Mutating a minibinder against a GntR family transcriptional regulator

The target was a GntR family transcriptional regulator from Alphaproteobacteria.

Target sequence: MSLADQVSAALEKEIVLGELAPGLHLDEGSLADRFGTSRTPVREALARLAASGLVELRPRRGAAVAAIDDAAMAQRFEALAGLEGLCAYYAAERMTAEQRLALRDAHRRCRGPAESGELDRYDAADMIFHRLLMEGCRNDILIEQTIAVRRLVKPWRRLQLAGPGRIDAAWREHEAIVAAVAAGHAAEAERLTRAHVDHQGEAADKLLGEAARGGESQSMP

Starting binder sequence: MKYDVDKMSDEELQELFAKIKKKLKKDNPKAHKEFLSSFYDIAQGDSKVKENFIKQLKKFVKYVE

This is the structural model for those sequences.
Amino acid sequence: MSLADQVSAALEKEIVLGELAPGLHLDEGSLADRFGTSRTPVREALARLAASGLVELRPRRGAAVAAIDDAAMAQRFEALAGLEGLCAYYAAERMTAEQRLALRDAHRRCRGPAESGELDRYDAADMIFHRLLMEGCRNDILIEQTIAVRRLVKPWRRLQLAGPGRIDAAWREHEAIVAAVAAGHAAEAERLTRAHVDHQGEAADKLLGEAARGGESQSMP
Amino acid sequence: MKYDVDKMSDEELQELFAKIKKKLKKDNPKAHKEFLSSFYDIAQGDSKVKENFIKQLKKFVKYVE
Repeated sequence: MSLADQVSAALEKEIVLGELAPGLHLDEGSLADRFGTSRTPVREALARLAASGLVELRPRRGAAVAAIDDAAMAQRFEALAGLEGLCAYYAAERMTAEQRLALRDAHRRCRGPAESGELDRYDAADMIFHRLLMEGCRNDILIEQTIAVRRLVKPWRRLQLAGPGRIDAAWREHEAIVAAVAAGHAAEAERLTRAHVDHQGEAADKLLGEAARGGESQSMP
Repeated sequence: MKYDVDKMSDEELQELFAKIKKKLKKDNPKAHKEFLSSFYDIAQGDSKVKENFIKQLKKFVKYVE
């Protein structure tokens, strides 16, 4: 694991768990000292965190922790649900016979990991499934935008699978999507995929969400 | 024990998780941090998720018993 990987993983955890407050300045020098490293891997880690929307990079001002409360997380999943739903709509209309077979096979390969509950294996197989579904829409603009928004949910995408029963439910949701795509039922494929992503957001919220209501502001010491 | 965590359904496990989280956030900030961190770490490991989720809940159920 590279130094940049270690710095990125540690900061991601602290941001996602609310230990680093929104707006907090992340000084490269201070982080390099903290992690016993040079500024180069720190800069790389901050760039990765910015790509996932966890920090904001500012010209000549370093980085700041992004304002990611429950509402911002919900908005990210809402946007993804719309985009992946639209991908599935067009996949049902446009996938070649070879692509439909590949999607079905990718779903079937998720079954073993789903039954064992081994999160690393399921997550790897799940990423292949979603990539094939997106590519099946055969619209490069839509694919590009969907990938960009998937980066914004990445910090929570893996976490939501840790919820009780979530992996089994996700596998069954994929099964329904595959059936709708195979049948060419575009509106149904869209509806099922949107619901699947909405369930991902709900699962993430149940694990790490906090009420972002009036008198319950979260502050860091 | 008030809770037989090993016999709980997925829905019951999620409800217990939420109950512990709410209680700790209100009453014990240190334990709240430890709680969230332990469940975050489950998602980063290679282990069987449900077994580890149950194991971690058992460590914290005392706060709502």

All structures and effects on binding described here were computed, and none was measured.

The first step introduced V49W into helix 3 of the binder, and the modelled interaction became weaker. V49 had rested against target L119 and A162 and formed a backbone hydrogen bond with target G117. The tryptophan still bonded to G117 and reached G163 and P164, but it left L119. Although binder D10 also gained a hydrogen bond to the target G165 backbone, the site appeared to suit a compact side chain better. The starting design remained the reference, the best design so far and the basis for the next mutations.

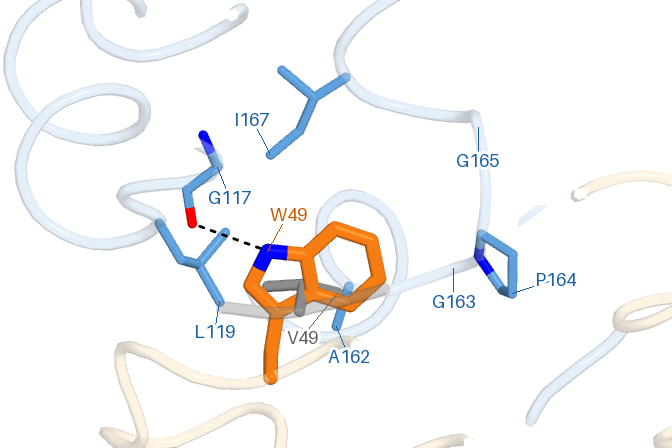
V49W near target G117, L119, A162, G163 and P164, with the old side chain in gray, the new one in orange and target residues in blue. Only one of the repeated predictions is pictured each time, with dashes for its possible hydrogen bonds; the discussion ignores those that don't recur across predictions.

The next step combined F17Y in helix 1 with Y40R in helix 2, which made the modelled interaction much weaker. Binder F17 had lain against target L207, and Y40 against target K13, V16 and L17. The variant could not be placed reliably on the target, so its contacts were unknown. Both mutations added polarity at largely hydrophobic contacts, and the arginine may also have been repelled by target K13. Either could have caused the loss, and both were discarded.

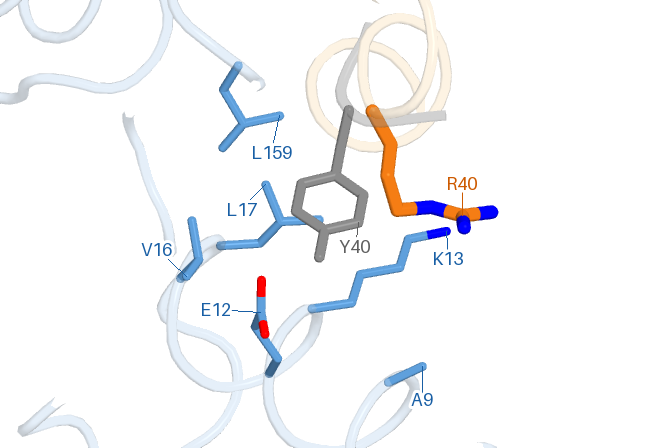
Y40R, with the variant laid onto the earlier design's pose, near target E12, K13, V16 and L17.

With Y40W and the loop mutation K48I, the modelled interaction was essentially unchanged. The tryptophan preserved the tyrosine's contacts with target K13, V16 and L17 and extended to E12, suggesting that this surface accepted another large aromatic ring. I48, like the lysine before it, only grazed target S116, G117 and E118. Neither mutation was kept.

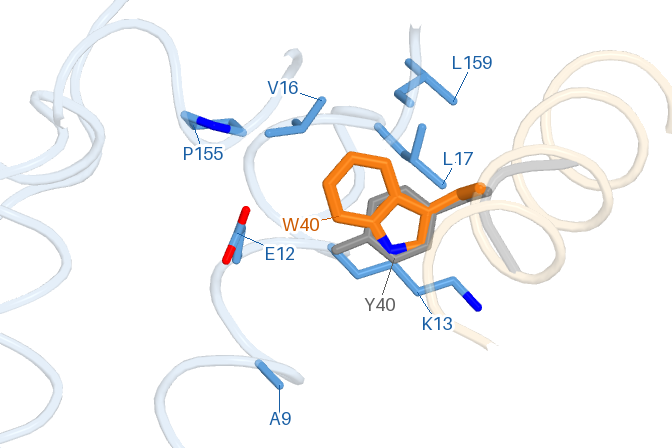
Y40W beside target E12, K13, V16 and L17.

S47G, in the loop between binder helices 2 and 3, strengthened the modelled interaction. Serine and glycine both made only marginal contact with target G117, E118 and L119, so the contacts did not explain the gain. Glycine can adopt backbone angles that are unfavorable for other residues, and it may have eased the turn into helix 3. This variant became the reference.

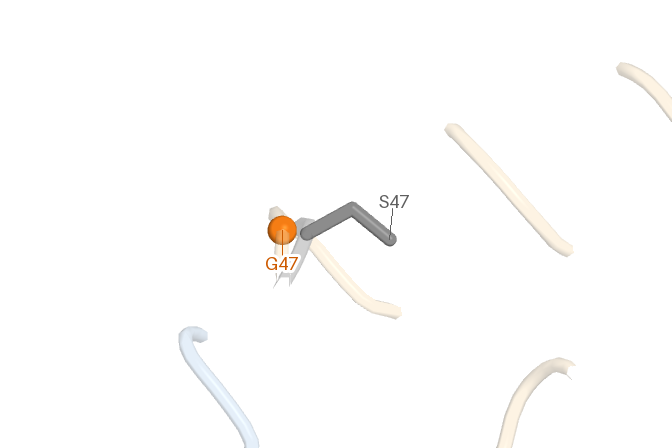
S47G, with no target residue close enough to be drawn.

A weaker modelled interaction followed when L13M in helix 1 was paired with F39H in helix 2. The methionine lay against target P164, as the leucine had. F39 had only brushed target L159, whereas the histidine hydrogen-bonded to the L159 backbone and contacted A162 and L207. Binder Y40 also reached L159. A polar ring may have been a poor match for these nonpolar neighbors, or the flexible methionine may have fitted less well than leucine. The pair was dropped.

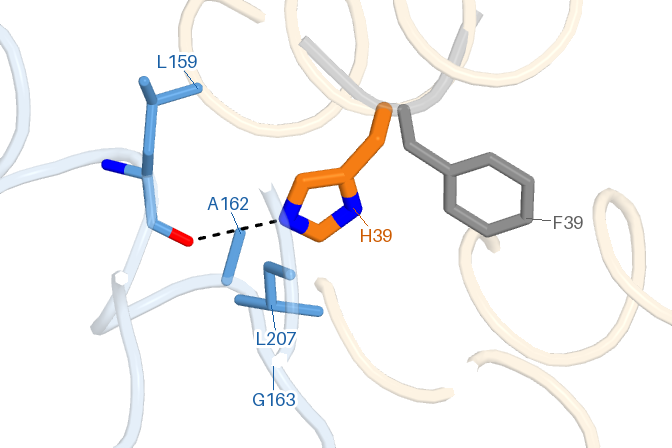
F39H among target L159, A162, G163 and L207.

K22R in helix 1 and K55E in helix 3 together made no appreciable difference to the modelled interaction. Neither position was in lasting contact with the target before or after mutation, which probably explained why even a charge reversal was tolerated. The reference stayed as it was.

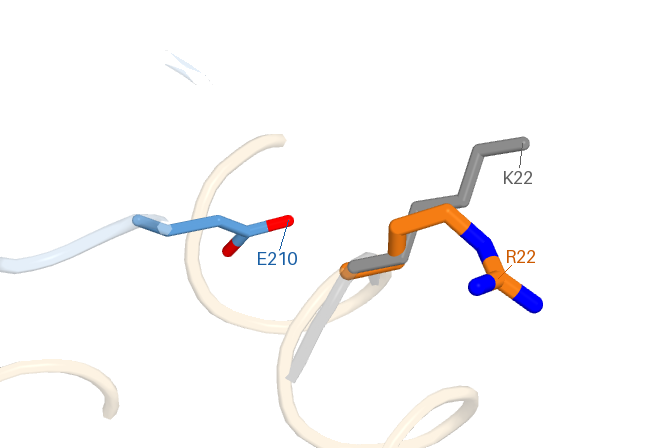
K22R shown with target E210.

The following step made two mutations in helix 2, L36M and S37T, and the modelled interaction held level. M36 remained at the fringe of target L17, L207 and L208, adding only a faint contact with A211. T37 gave up the serine's hydrogen bond to target K13 and leaned on target L17 instead. Meanwhile, binder Y40 lost a hydrogen bond to target E12 and gained contact with L159. These exchanges may have balanced out, and neither mutation was carried forward.

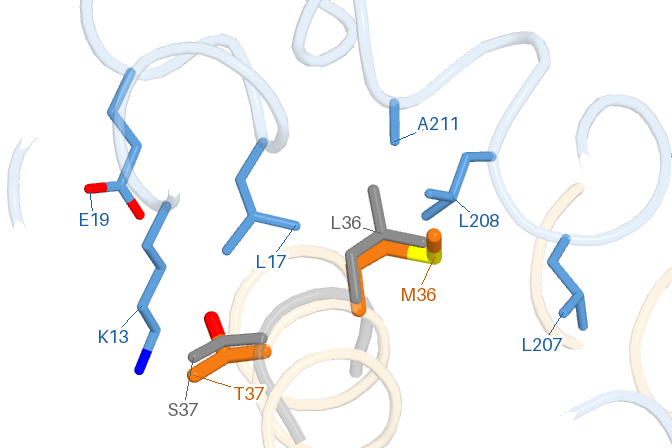
L36M and S37T near target K13, L17, L207 and L208.

Q44M, late in helix 2, left the modelled interaction about as strong as before. The glutamine had scarcely reached target R158, while the methionine settled against P155, R158 and L159, a plausible setting for a flexible nonpolar chain. Binder Y40 gained contact with target L159, but binder Q14 lost contact with target K206. The added packing brought no net benefit, so the reference kept its glutamine.

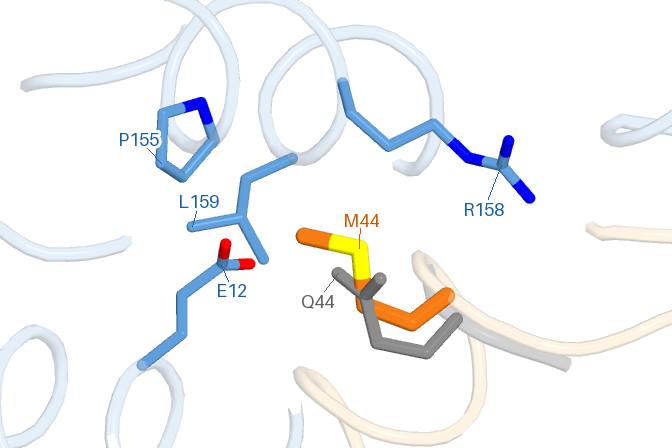
Q44M beside target P155, R158 and L159.

When L36V and D41M were introduced together in helix 2, the modelled interaction weakened sharply. D41 had formed a salt bridge with target K13, which methionine could not replace. The binder took up a different pose, with M41 against target I15, P22 and I68, and with V36 against target L208, which the leucine had only skimmed. The salt bridge may have helped to set the binder's orientation, although the shorter, branched valine could also have disturbed the helix. Both mutations were set aside.

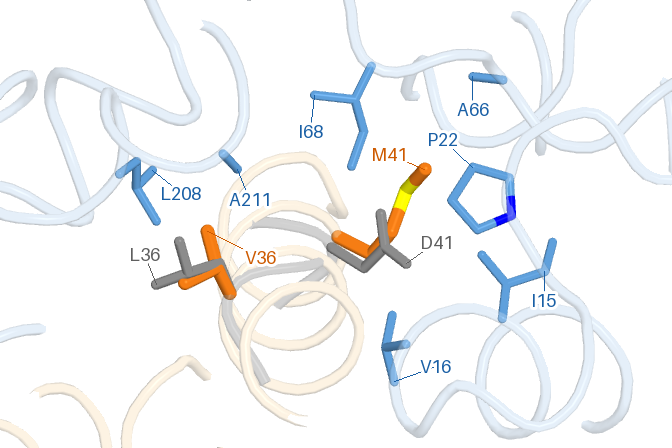
D41M and L36V, with the old binder laid onto the new pose, near target I15, P22, I68 and L208.

A18I in helix 1 had little effect on the modelled interaction. The alanine had made no persistent contact with the target, and the larger isoleucine only just reached target K206. That touch was apparently too light to matter alone, and the mutation was not retained at this step.

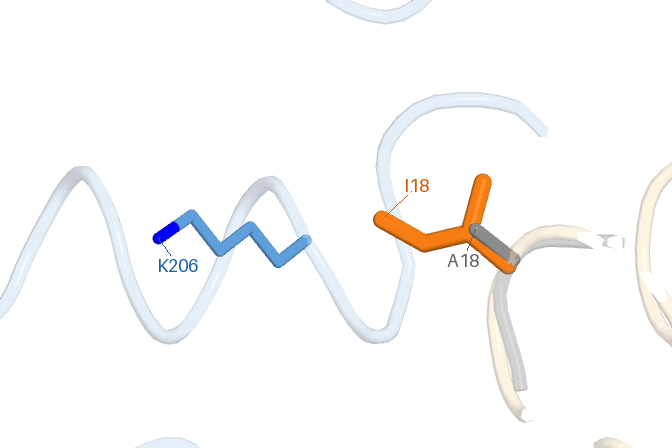
A18I shown with target K206.

Combining D10M in helix 1 with the loop mutation D46P gave a weaker modelled interaction. M10 contacted target P164 and G165 just as the aspartate had, and position 46 stayed at the margin of target D120. Binder Q14 traded its contact with target K206 for packing on P164 and a hydrogen bond to that residue's backbone. The contacts gave no clear reason for the decline, though proline may have restricted the loop unfavorably. The S47G variant remained the reference.

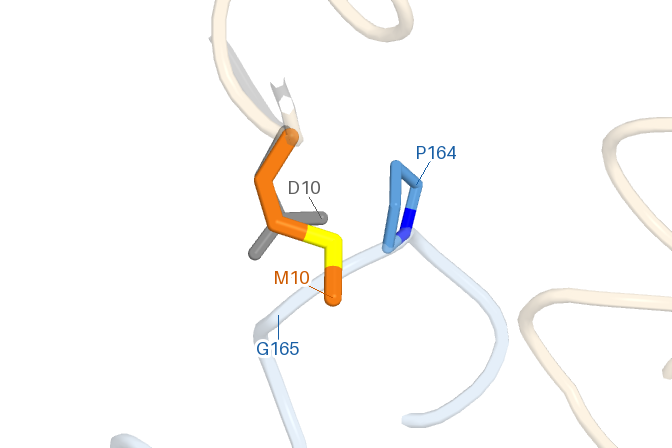
D10M beside target P164 and G165.

A18I and Q44M were then applied together, and the modelled interaction grew stronger. I18 again brushed target K206, and M44 lay against target R158 and L159, where the glutamine had made little contact. Binder Q14 lost its packing on K206, but binder F39 now nestled against target L159, A162 and L208. Since each mutation had been neutral alone on the same reference, the gain belonged to the pair. Together they may have seated the binder so that F39 made better use of the hydrophobic surface. This design became the reference.

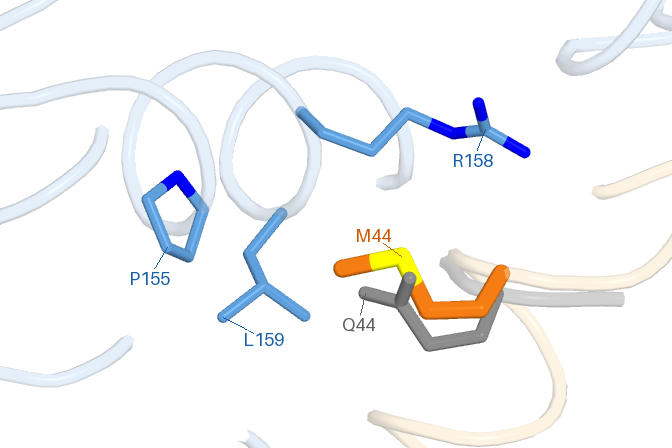
Q44M shown with target P155, R158 and L159.

The modelled interaction strengthened with the next pair, Q14V in helix 1 and D46K in the loop. Q14 had made glancing contacts with target P164, K206 and L207, whereas the small nonpolar valine packed directly on the P164 ring. K46 contacted target D120 as the aspartate had, but it placed an opposite charge there in place of a like one. This may have helped, although no salt bridge appeared. The gain came despite the loss of a hydrogen bond from the binder G45 backbone to target R158, and it could not be assigned to either mutation alone. Both were carried into the new reference.

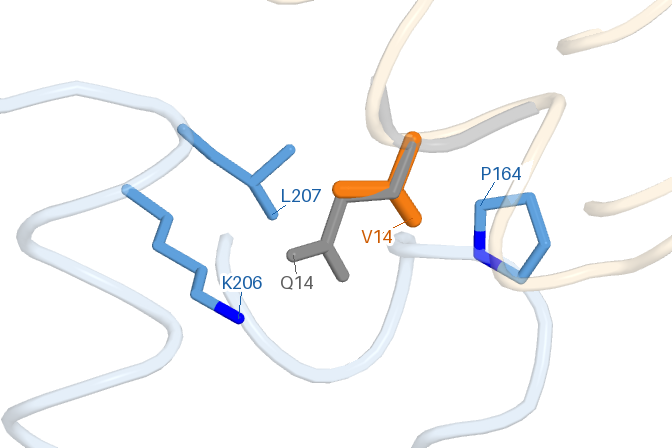
Q14V near target P164, K206 and L207.

D10N and Y40E together left the modelled interaction far weaker. N10 preserved the contacts with target P164 and G165. Y40 had hydrogen-bonded to target E12 and covered K13, V16, L17 and L159, but the glutamate retained only K13 and V16. Binder M44 also lost its packing on target R158 and L159 and its backbone hydrogen bond to R158, while binder F53 gained contact with target L207. The missing aromatic ring, replaced by a negative charge near target E12, was the likelier cause, though it was not tested alone. Neither mutation was kept.

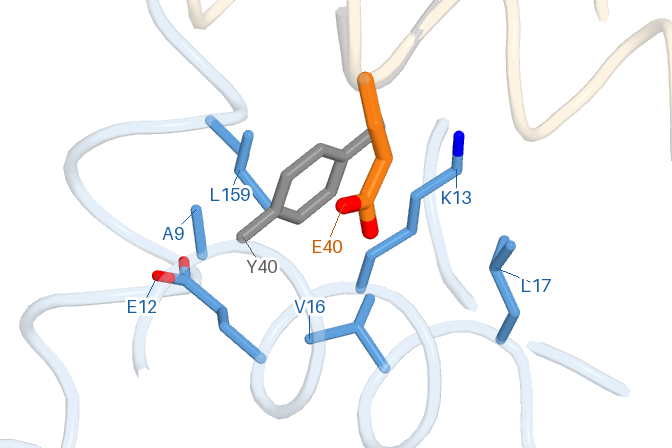
Y40E near target E12, K13, V16, L17 and L159.

S37M in helix 2 produced no clear change in the modelled interaction. The serine's hydrogen bond to target K13 gave way to methionine packing on target K13 and L17, and binder K33 gained a salt bridge with target E19. As with threonine earlier, the hydrogen bond seemed replaceable by other contacts. The reference retained S37.

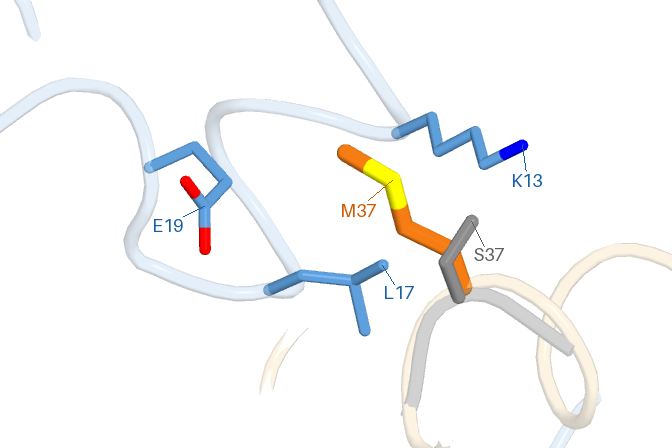
S37M beside target K13, L17 and E19.

The best design was therefore the reference carrying Q14V, A18I, Q44M, D46K and S47G. Its modelled interaction was much stronger than that of the starting design, and its interface was predicted with confidence.

Final binder sequence: MKYDVDKMSDEELVELFIKIKKKLKKDNPKAHKEFLSSFYDIAMGKGKVKENFIKQLKKFVKYVE

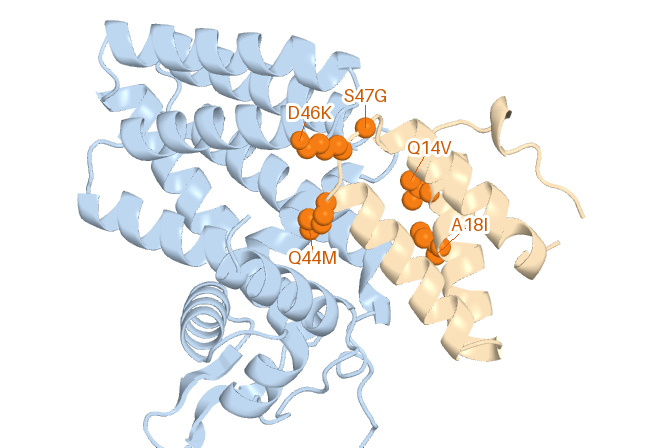
The whole final complex, with the target in pale blue, the binder in pale orange and the side chains that differ from the start as orange spheres.

For this target, the predictions favored a largely nonpolar interface bordered by polar contacts. In binder helix 2, they favored a large aromatic residue at position 40 over target K13, V16 and L17, phenylalanine at 39 against target L159, A162, L207 and L208, and aspartate at 41 to pair with target K13. Methionine at 44, against target R158 and L159, helped when accompanied by isoleucine at 18 near target K206. Binder L13, V14 and F53 gathered around target P164, and F17 rested on target L207. Hydrogen bonds from binder K21 and K25 to the target backbone, and from the binder backbone at 43 and 44 to target R158, persisted in the final model but were not tested directly. Around the loop, the predictions favored glycine at 47, a compact valine at 49 and, in company with V14, lysine at 46 near target D120. Binder positions 22, 37, 48 and 55 tolerated the substitutions tried.

The clearest mutation to avoid was tryptophan at 49. The largest predicted losses came with variants that put a charge at 40 or removed the aspartate at 41, and plainer ones with histidine at 39 or proline at 46, although each of these was accompanied by a second mutation that may have contributed.